# Recognition of a helix and loop on D-lactate dehydrogenase

An alanine near the end of a helix lay at the centre of this site. Its side chain, a single methyl group, left the nearby backbone within reach of a binding partner, and charged residues stood around it. The target was a bacterial fermentative D-lactate dehydrogenase, and the binder was a nanobody.

Target sequence: MRITLFSSKTYDRDSFLAANRPHGFELHFLEARLDPDTATLAAGAEVVCPFVNDVLSAPVLEKLAAGGTRLIALRSAGYNHVDLACAQRLGLPVVRVPAYSPHAVAEHTVALILGKGDRFIFRTSS

Starting nanobody: DVQLVESGGGLVQPGGSLRLSCAASESISSFVFIAWYRQGPGEQRELVAVIYGSGSIDYADSVKGRFTISRDNAKNMVYLLMSNLRPEDTAVYYCNRNPRGPWGQGTQVTVSS

Co-folded model of the target and the binder:
């Protein structure tokens, strides 16, 4: 499983590498902001982890879905930057992580990927 | 329950061309996107080209300038024109609107020297 982070910082890298150690997921860290031009860099990633300044508009979500994204795990408590109606049309789950610290965010994101998280923002009826 | 059926594959020499077709069982005008994917021997399936409902198009870097995706809404058809084919383009080609599946049978493209 490949996980791609956009708008990543050194603390994101450190925290996600530590949380991932027992799981062995393929981690890609991009400093670039997620936008319509950079969304194709996530092609092949099943999970995308954006930050608050990334804008997940319909064009971005469509490109992520076409590239194989199956889950969007927000590294933020807020979700105003996400077109949830588009995500629903694409069948693309969006989950958020309570943001107390970079380490807690990384651990919670990994738990959500493993299916052991609260899918607060967007739930499928299945 | 949309059915997408791939066709048009075959054996071709390096430098040759093929046109792949994707026939849809219902109107494609409402699709958010339709894309071509390929899977080479022992490889994972990869995105090749995508056309969005807006008409925007993206290509994988490996095929830019050689492949052209297009659609004909009146015929419910999506096409992939492949030019200047290389041995590394050998794969089963699939069209889909949901990369999680289900997948069709695909169409085999073989580029042999």

All structures and binding changes described here were computed, not measured. Residues are numbered sequentially along each chain, with no antibody numbering scheme.

The central alanine was the target's Ala66. In the starting model, binder Phe33 and Val50 rested against it, and framework Tyr37 hydrogen-bonded to its backbone. The binder's CDR2 loop met target Glu62 and Lys63 on the same helix, CDR1 reached across to Leu90, and CDR3 lay along the loop from Gly68 to Arg70. Each step changed the binder and was compared with its parent, the best design up to that point.

## Step 1: Val32Gln and Tyr52Phe

Val32, in CDR1, touched target Glu62 and Leu90, while Tyr52, in CDR2, lay against Glu62 and Lys63. With Val32Gln and Tyr52Phe, predicted binding weakened sharply. No reliable bound arrangement emerged, and the parent was kept. A polar amide may have suited Leu90 poorly, or the tyrosine hydroxyl may have been missed beside the charged residues.

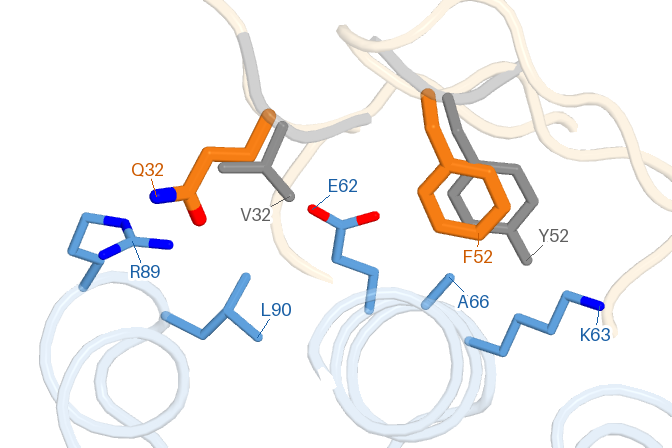
Val32Gln and Tyr52Phe near target Glu62, Lys63 and Leu90, with old side chains gray, new ones orange and target residues blue. Here and below, any dashes link polar atoms that lie close in one sampled model; the text follows the consensus of the predictions, so the two can differ.

## Step 2: Phe33Met and Tyr52Glu

Phe33, in CDR1, covered target Ala65 and Ala66, and Tyr52 met Glu62 and Lys63. The predicted consequence of Phe33Met and Tyr52Glu was greatly weakened binding. The variant could not be placed with confidence and was dropped. Both aromatic surfaces were gone, and the new glutamate, although complementary to Lys63, risked repulsion from Glu62.

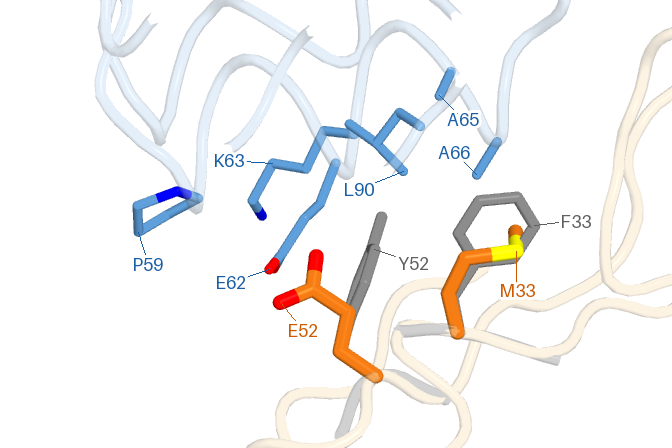
Phe33Met and Tyr52Glu on the parent's pose, near target Glu62, Lys63, Ala65 and Ala66.

## Step 3: Phe33Leu and Asp58Tyr

Phe33 sat on the two target alanines, and Asp58, in CDR2, formed a salt bridge with target Lys63. The binder bearing Phe33Leu and Asp58Tyr was predicted to engage the target far less tightly than the parent, which stayed in place. Its position was uncertain. Tyrosine could not have preserved the charge pair, but the altered shape at position 33 may have mattered as much.

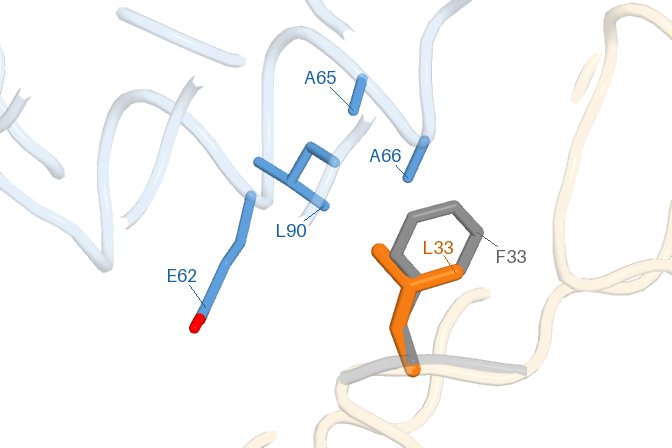
Phe33Leu on the parent's pose, near target Ala65, Ala66 and Leu90.

## Step 4: Val32Leu and Pro99Leu

Val32 contacted target Glu62 and Leu90, and Pro99, in CDR3, rested on Gly68. Once Val32Leu and Pro99Leu were in the sequence, computed affinity was much lower. No convincing complex formed, and neither change was kept. Proline restricts the backbone, so its replacement may have loosened CDR3, although the change at position 32 could also have contributed.

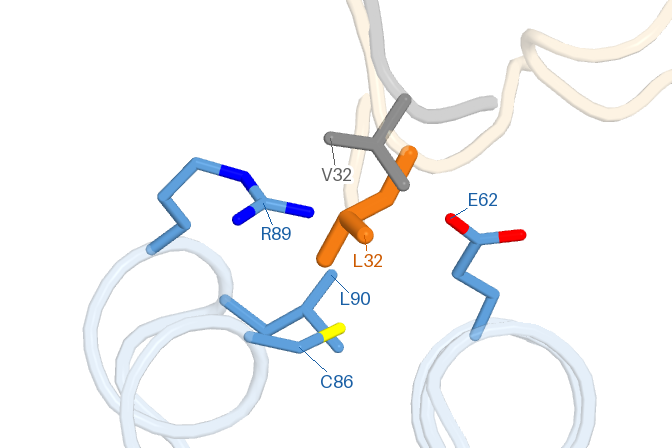
Val32Leu on the parent's pose, near target Glu62, Arg89 and Leu90.

## Step 5: Val32Phe and Gly101Asp

Val32 lay against target Glu62 and Leu90, whereas Gly101, in CDR3, had no lasting contact. The variant with Val32Phe and Gly101Asp was expected to bind about as well as the parent, and did not replace it.

Phe32 kept the valine's partners and added Arg89, while Asp101 made no stable contact. Binder Asn98 and Arg100 gained hydrogen bonds to the target backbone at Leu90 and Gly91, respectively, and Pro99 reached Ala65. Position 32 apparently had room for a ring, but the added contacts brought no net predicted gain.

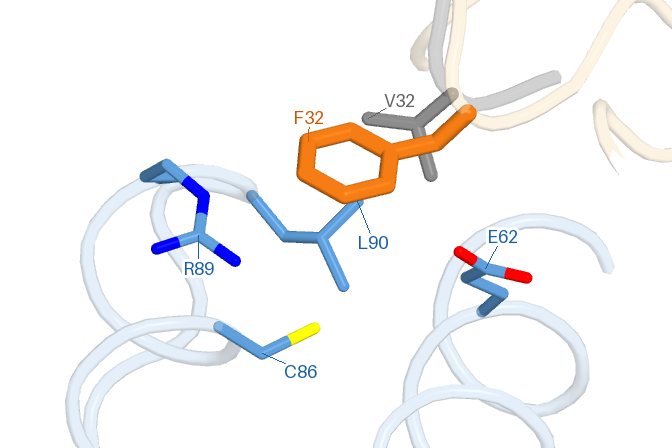
Val32Phe near target Glu62, Arg89 and Leu90.

## Step 6: Gly53Ser and Arg100Gln

Gly53, in CDR2, had no persistent partner, and Arg100, in CDR3, lay against the target's Arg70. With Gly53Ser and Arg100Gln, predicted binding improved, and this variant became the parent.

Gln100 stayed against Arg70 and formed hydrogen bonds to it and to the backbone of Gly68. Ser53 made no regular contact. Exchanging a positive charge beside Arg70 for a neutral amide plausibly relieved repulsion, though an indirect effect of the serine could not be excluded.

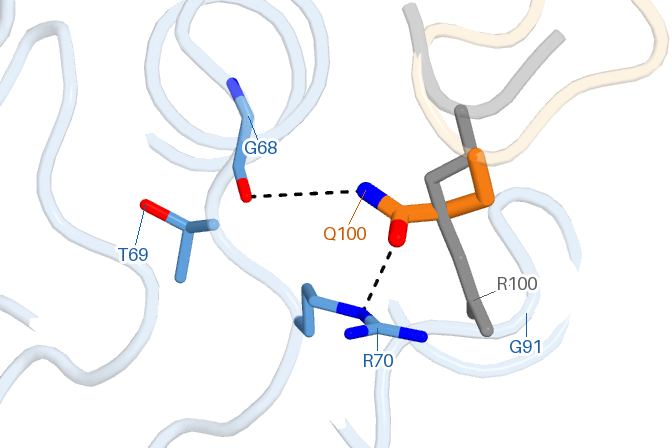
Arg100Gln near target Gly68, Arg70 and Gly91.

## Step 7: Phe33Leu and Pro99Leu

Phe33 still covered target Ala65 and Ala66, and Pro99 met Gly68. The computed consequence of Phe33Leu and Pro99Leu was a large loss of binding. The model found no dependable placement, and the parent remained. Each change had appeared in an earlier unfavorable pair, but neither had been tested alone, so the cause stayed unresolved.

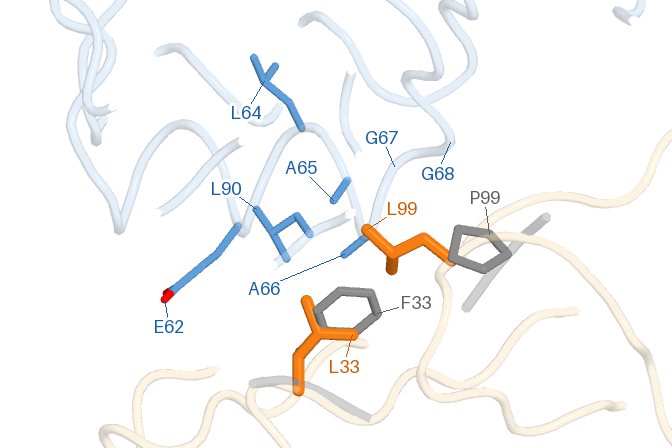
Phe33Leu and Pro99Leu on the parent's pose, near target Ala65, Ala66 and Gly68.

## Step 8: Phe33Gly and Val50Ala

Phe33 and CDR2's Val50 both pressed on target Ala66, with Phe33 also spanning Ala65. The binder bearing Phe33Gly and Val50Ala was predicted to hold the target much less tightly than the parent. It lacked a well-defined pose and was set aside. An alanine offers little surface, and shortening both of its partners probably left a gap.

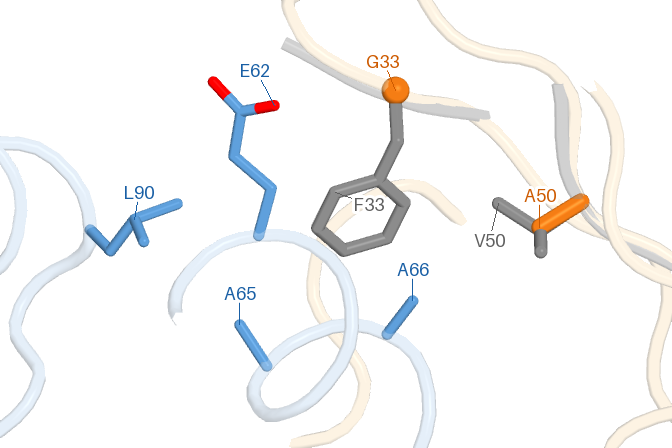
Phe33Gly and Val50Ala on the parent's pose, near target Ala65 and Ala66.

## Step 9: Phe33Pro and Tyr52Thr

The rings of Phe33 and Tyr52 together covered the target helix at Glu62, Lys63, Ala65 and Ala66. Once Phe33Pro and Tyr52Thr were present, modelled affinity was far lower. The complex was poorly determined, and the parent was retained. The shorter side chains may not have reached the helix, and proline may have distorted the backbone at position 33.

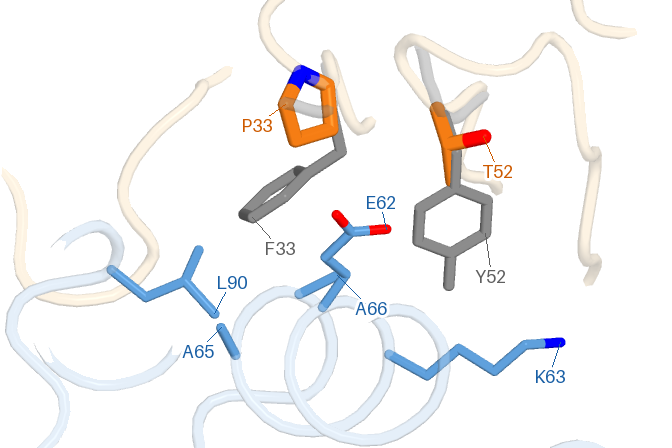
Phe33Pro and Tyr52Thr on the parent's pose, near target Glu62, Lys63, Ala65 and Ala66.

## Step 10: Asn98Ser

Asn98, in CDR3, had no sustained contact with the target. The Asn98Ser variant was expected to bind less tightly than the parent and was not carried forward. Ser98 also lacked a partner, while binder Pro99 gained contact with target Ala65. The contacts did not explain the loss; asparagine may have helped shape the loop.

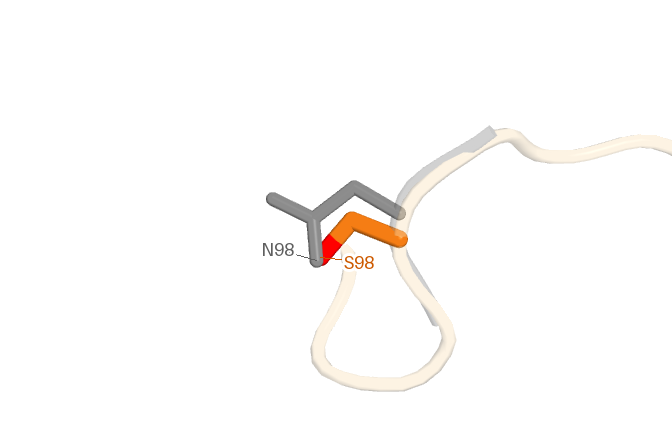
Asn98Ser, with no target residue close enough to be drawn.

## Step 11: Phe33Ser

Phe33 supplied a nonpolar face to target Ala65 and Ala66. With Phe33Ser, predicted binding fell steeply. No credible pose remained, and the parent stood. This change isolated position 33, and it suggested that a small polar side chain could not replace hydrophobic cover over the two methyl groups.

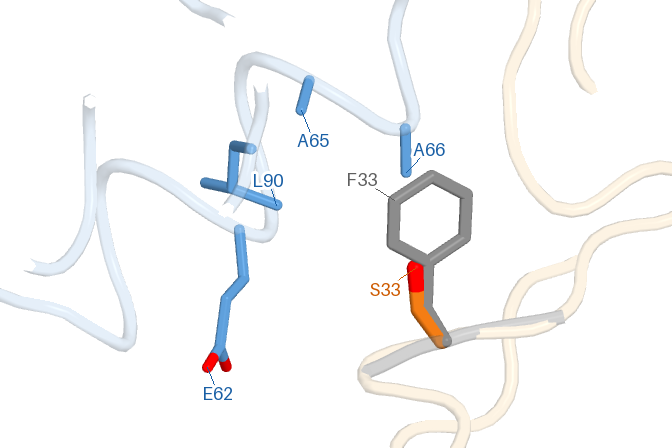
Phe33Ser on the parent's pose, near target Ala65 and Ala66.

## Step 12: Val32Pro and Phe33Ile

Val32 touched target Glu62 and Leu90, beside Phe33 on Ala65 and Ala66. The predicted consequence of Val32Pro and Phe33Ile was strengthened binding, and the variant became the new parent.

The binder shifted on the target. Pro32 lay against Arg89 and Leu90, and Ile33 reached Glu62 and Leu90 as well as both alanines. Framework Leu47 met Ala66, and Ser53 now hydrogen-bonded to Glu62 through both backbone and side chain. In exchange, binder Asp58 lost its salt bridge to Lys63, and Pro99 and Gln100 lost their contacts with Gly68.

Isoleucine, compact and branched close to the backbone, may have fitted between the alanines and Leu90 while proline stiffened CDR1. Neither change could be credited alone.

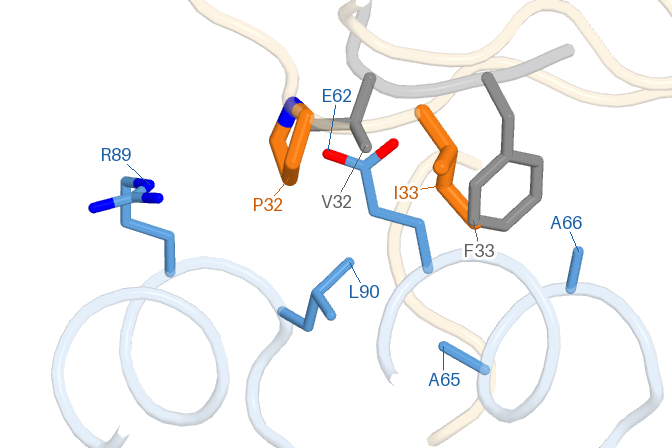
Val32Pro and Phe33Ile near target Glu62, Ala65, Ala66, Arg89 and Leu90.

## Step 13: Asn98Asp and Gln100Ala

In the shifted pose, Asn98 grazed target Leu90 and Gly91. Gln100 lay against Arg70 and hydrogen-bonded to the backbone of Arg70 and Gly91. The binder bearing Asn98Asp and Gln100Ala was predicted to engage the target far less tightly than the parent. It had no trustworthy placement and was discarded. Alanine lacks side-chain hydrogen bonding, and a charge at position 98 may have disturbed the loop.

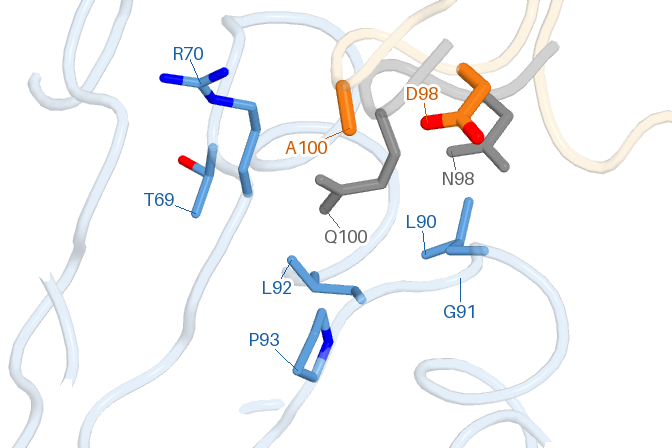
Asn98Asp and Gln100Ala near target Arg70, Leu90 and Gly91.

## Step 14: Ser53Ala

Ser53 was hydrogen-bonded to target Glu62. Once Ser53Ala was in the sequence, computed affinity was much lower, so serine stayed. Ala53 only brushed Glu62, and even the backbone hydrogen bond disappeared. Since only a hydroxyl had been removed, that group probably held this part of CDR2 against the glutamate.

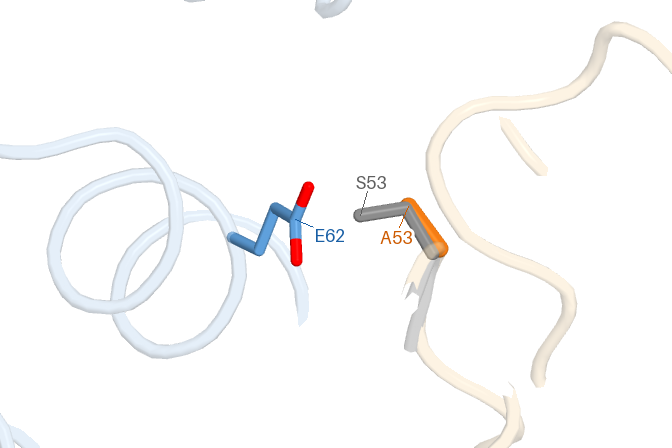
Ser53Ala beside target Glu62.

## Step 15: Val50Ile and Ser53Thr

Val50 rested on target Ala66, and Ser53 bonded to Glu62. The variant with Val50Ile and Ser53Thr was expected to bind far more weakly than the parent, which was kept. Its pose was unresolved. Each change added just one carbon and preserved the side chain's chemistry, suggesting that at least one position had little room to spare.

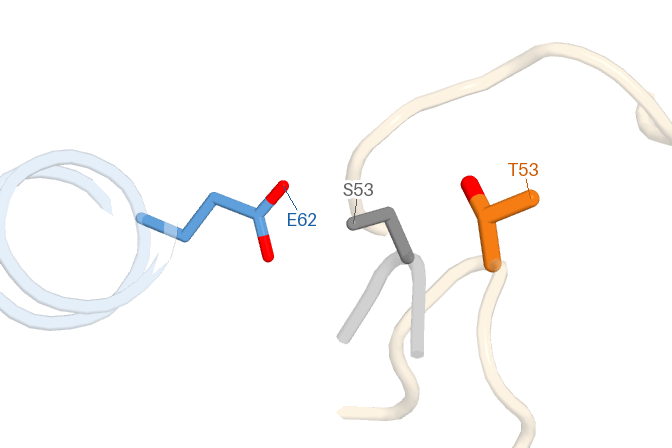
Ser53Thr on the parent's pose, beside target Glu62.

## Step 16: Tyr52Leu

Tyr52 still lay across target Glu62 and Lys63. With Tyr52Leu, predicted binding weakened greatly. The binder could not be positioned reliably, and tyrosine was retained. Hydrophobicity alone seemed insufficient here. A flat ring with a polar tip probably suited these long side chains, which have nonpolar stems and charged ends.

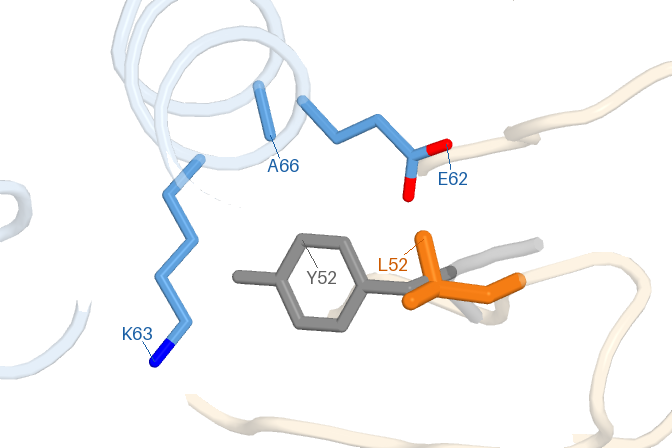
Tyr52Leu on the parent's pose, near target Glu62 and Lys63.

## Step 17: Tyr52Asn and Asn98Lys

Tyr52 contacted target Glu62 and Lys63, and Asn98 sat at the edge of Leu90 and Gly91. The modelled consequence of Tyr52Asn and Asn98Lys was much weaker binding. No clear complex emerged, and the parent was unchanged. Both positions had already proved sensitive to single changes, so either the missing ring or the long, charged lysine could have been responsible.

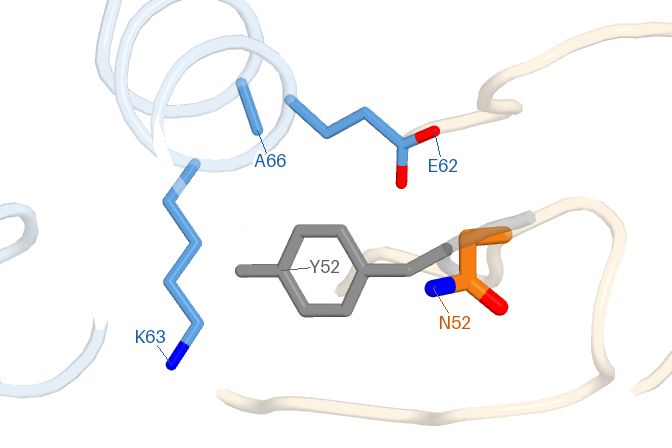
Tyr52Asn on the parent's pose, near target Glu62 and Lys63.

## Step 18: Gln100Asn

Gln100 rested on target Arg70 and hydrogen-bonded to the backbone of Arg70 and Gly91. The binder bearing Gln100Asn was predicted to engage the target more tightly than the parent, and it was carried forward.

Asn100 preserved those interactions and added a hydrogen bond to Arg70, while binder Pro99 came against Thr69. With one methylene fewer, the amide was probably better placed and had less flexibility to lose on binding.

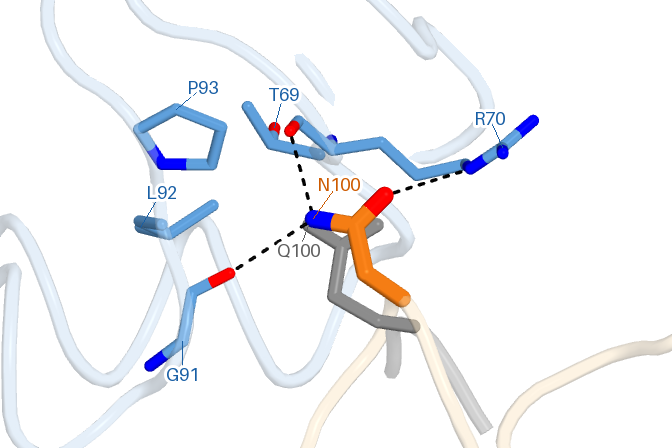
Gln100Asn near target Thr69, Arg70 and Gly91.

## The resulting design

The design from step 18 was the best overall. It differed from the start by Val32Pro, Phe33Ile, Gly53Ser and Arg100Asn. Its interface was modelled with confidence, and its predicted binding was far stronger than that of the starting nanobody.

Final sequence: DVQLVESGGGLVQPGGSLRLSCAASESISSFPIIAWYRQGPGEQRELVAVIYSSGSIDYADSVKGRFTISRDNAKNMVYLLMSNLRPEDTAVYYCNRNPNGPWGQGTQVTVSS

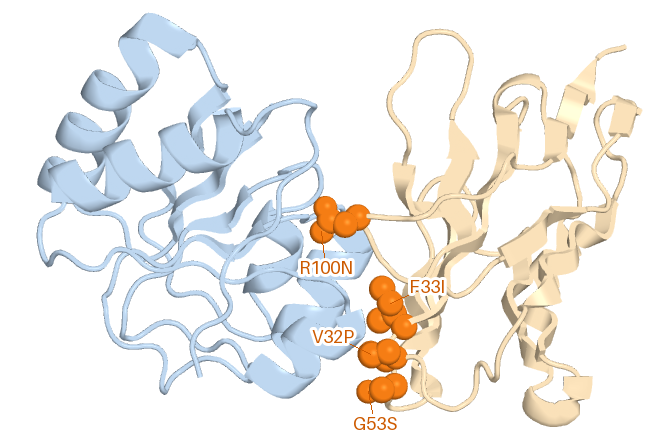
The whole final complex, with the target pale blue, the binder pale orange and side chains that differ from the start as orange spheres.

## What this target wanted from a binder

The predictions favored close nonpolar cover over target Ala65, Ala66 and Leu90. Binder Ile33 provided it together with Pro32, which also reached Arg89. Leu47 and Val50 flanked Ala66, Tyr37 bonded to its backbone, and Pro99 lay against Ala65 and Thr69.

At the charged margins, the predictions favored neutral side chains able to form hydrogen bonds. These were tyrosine at binder position 52 across target Glu62 and Lys63, serine at 53 against Glu62, and a short amide at 100 against Arg70 and the Gly91 backbone. The Asp58 salt bridge was dispensable once the pose had shifted.

Single changes argued against a small polar residue at 33, leucine at 52, loss of the hydroxyl at 53, and serine in place of Asn98, despite that asparagine's scant contact. Paired changes gave less certain warnings against resizing Val50, replacing Pro99, and placing either arginine or alanine at 100.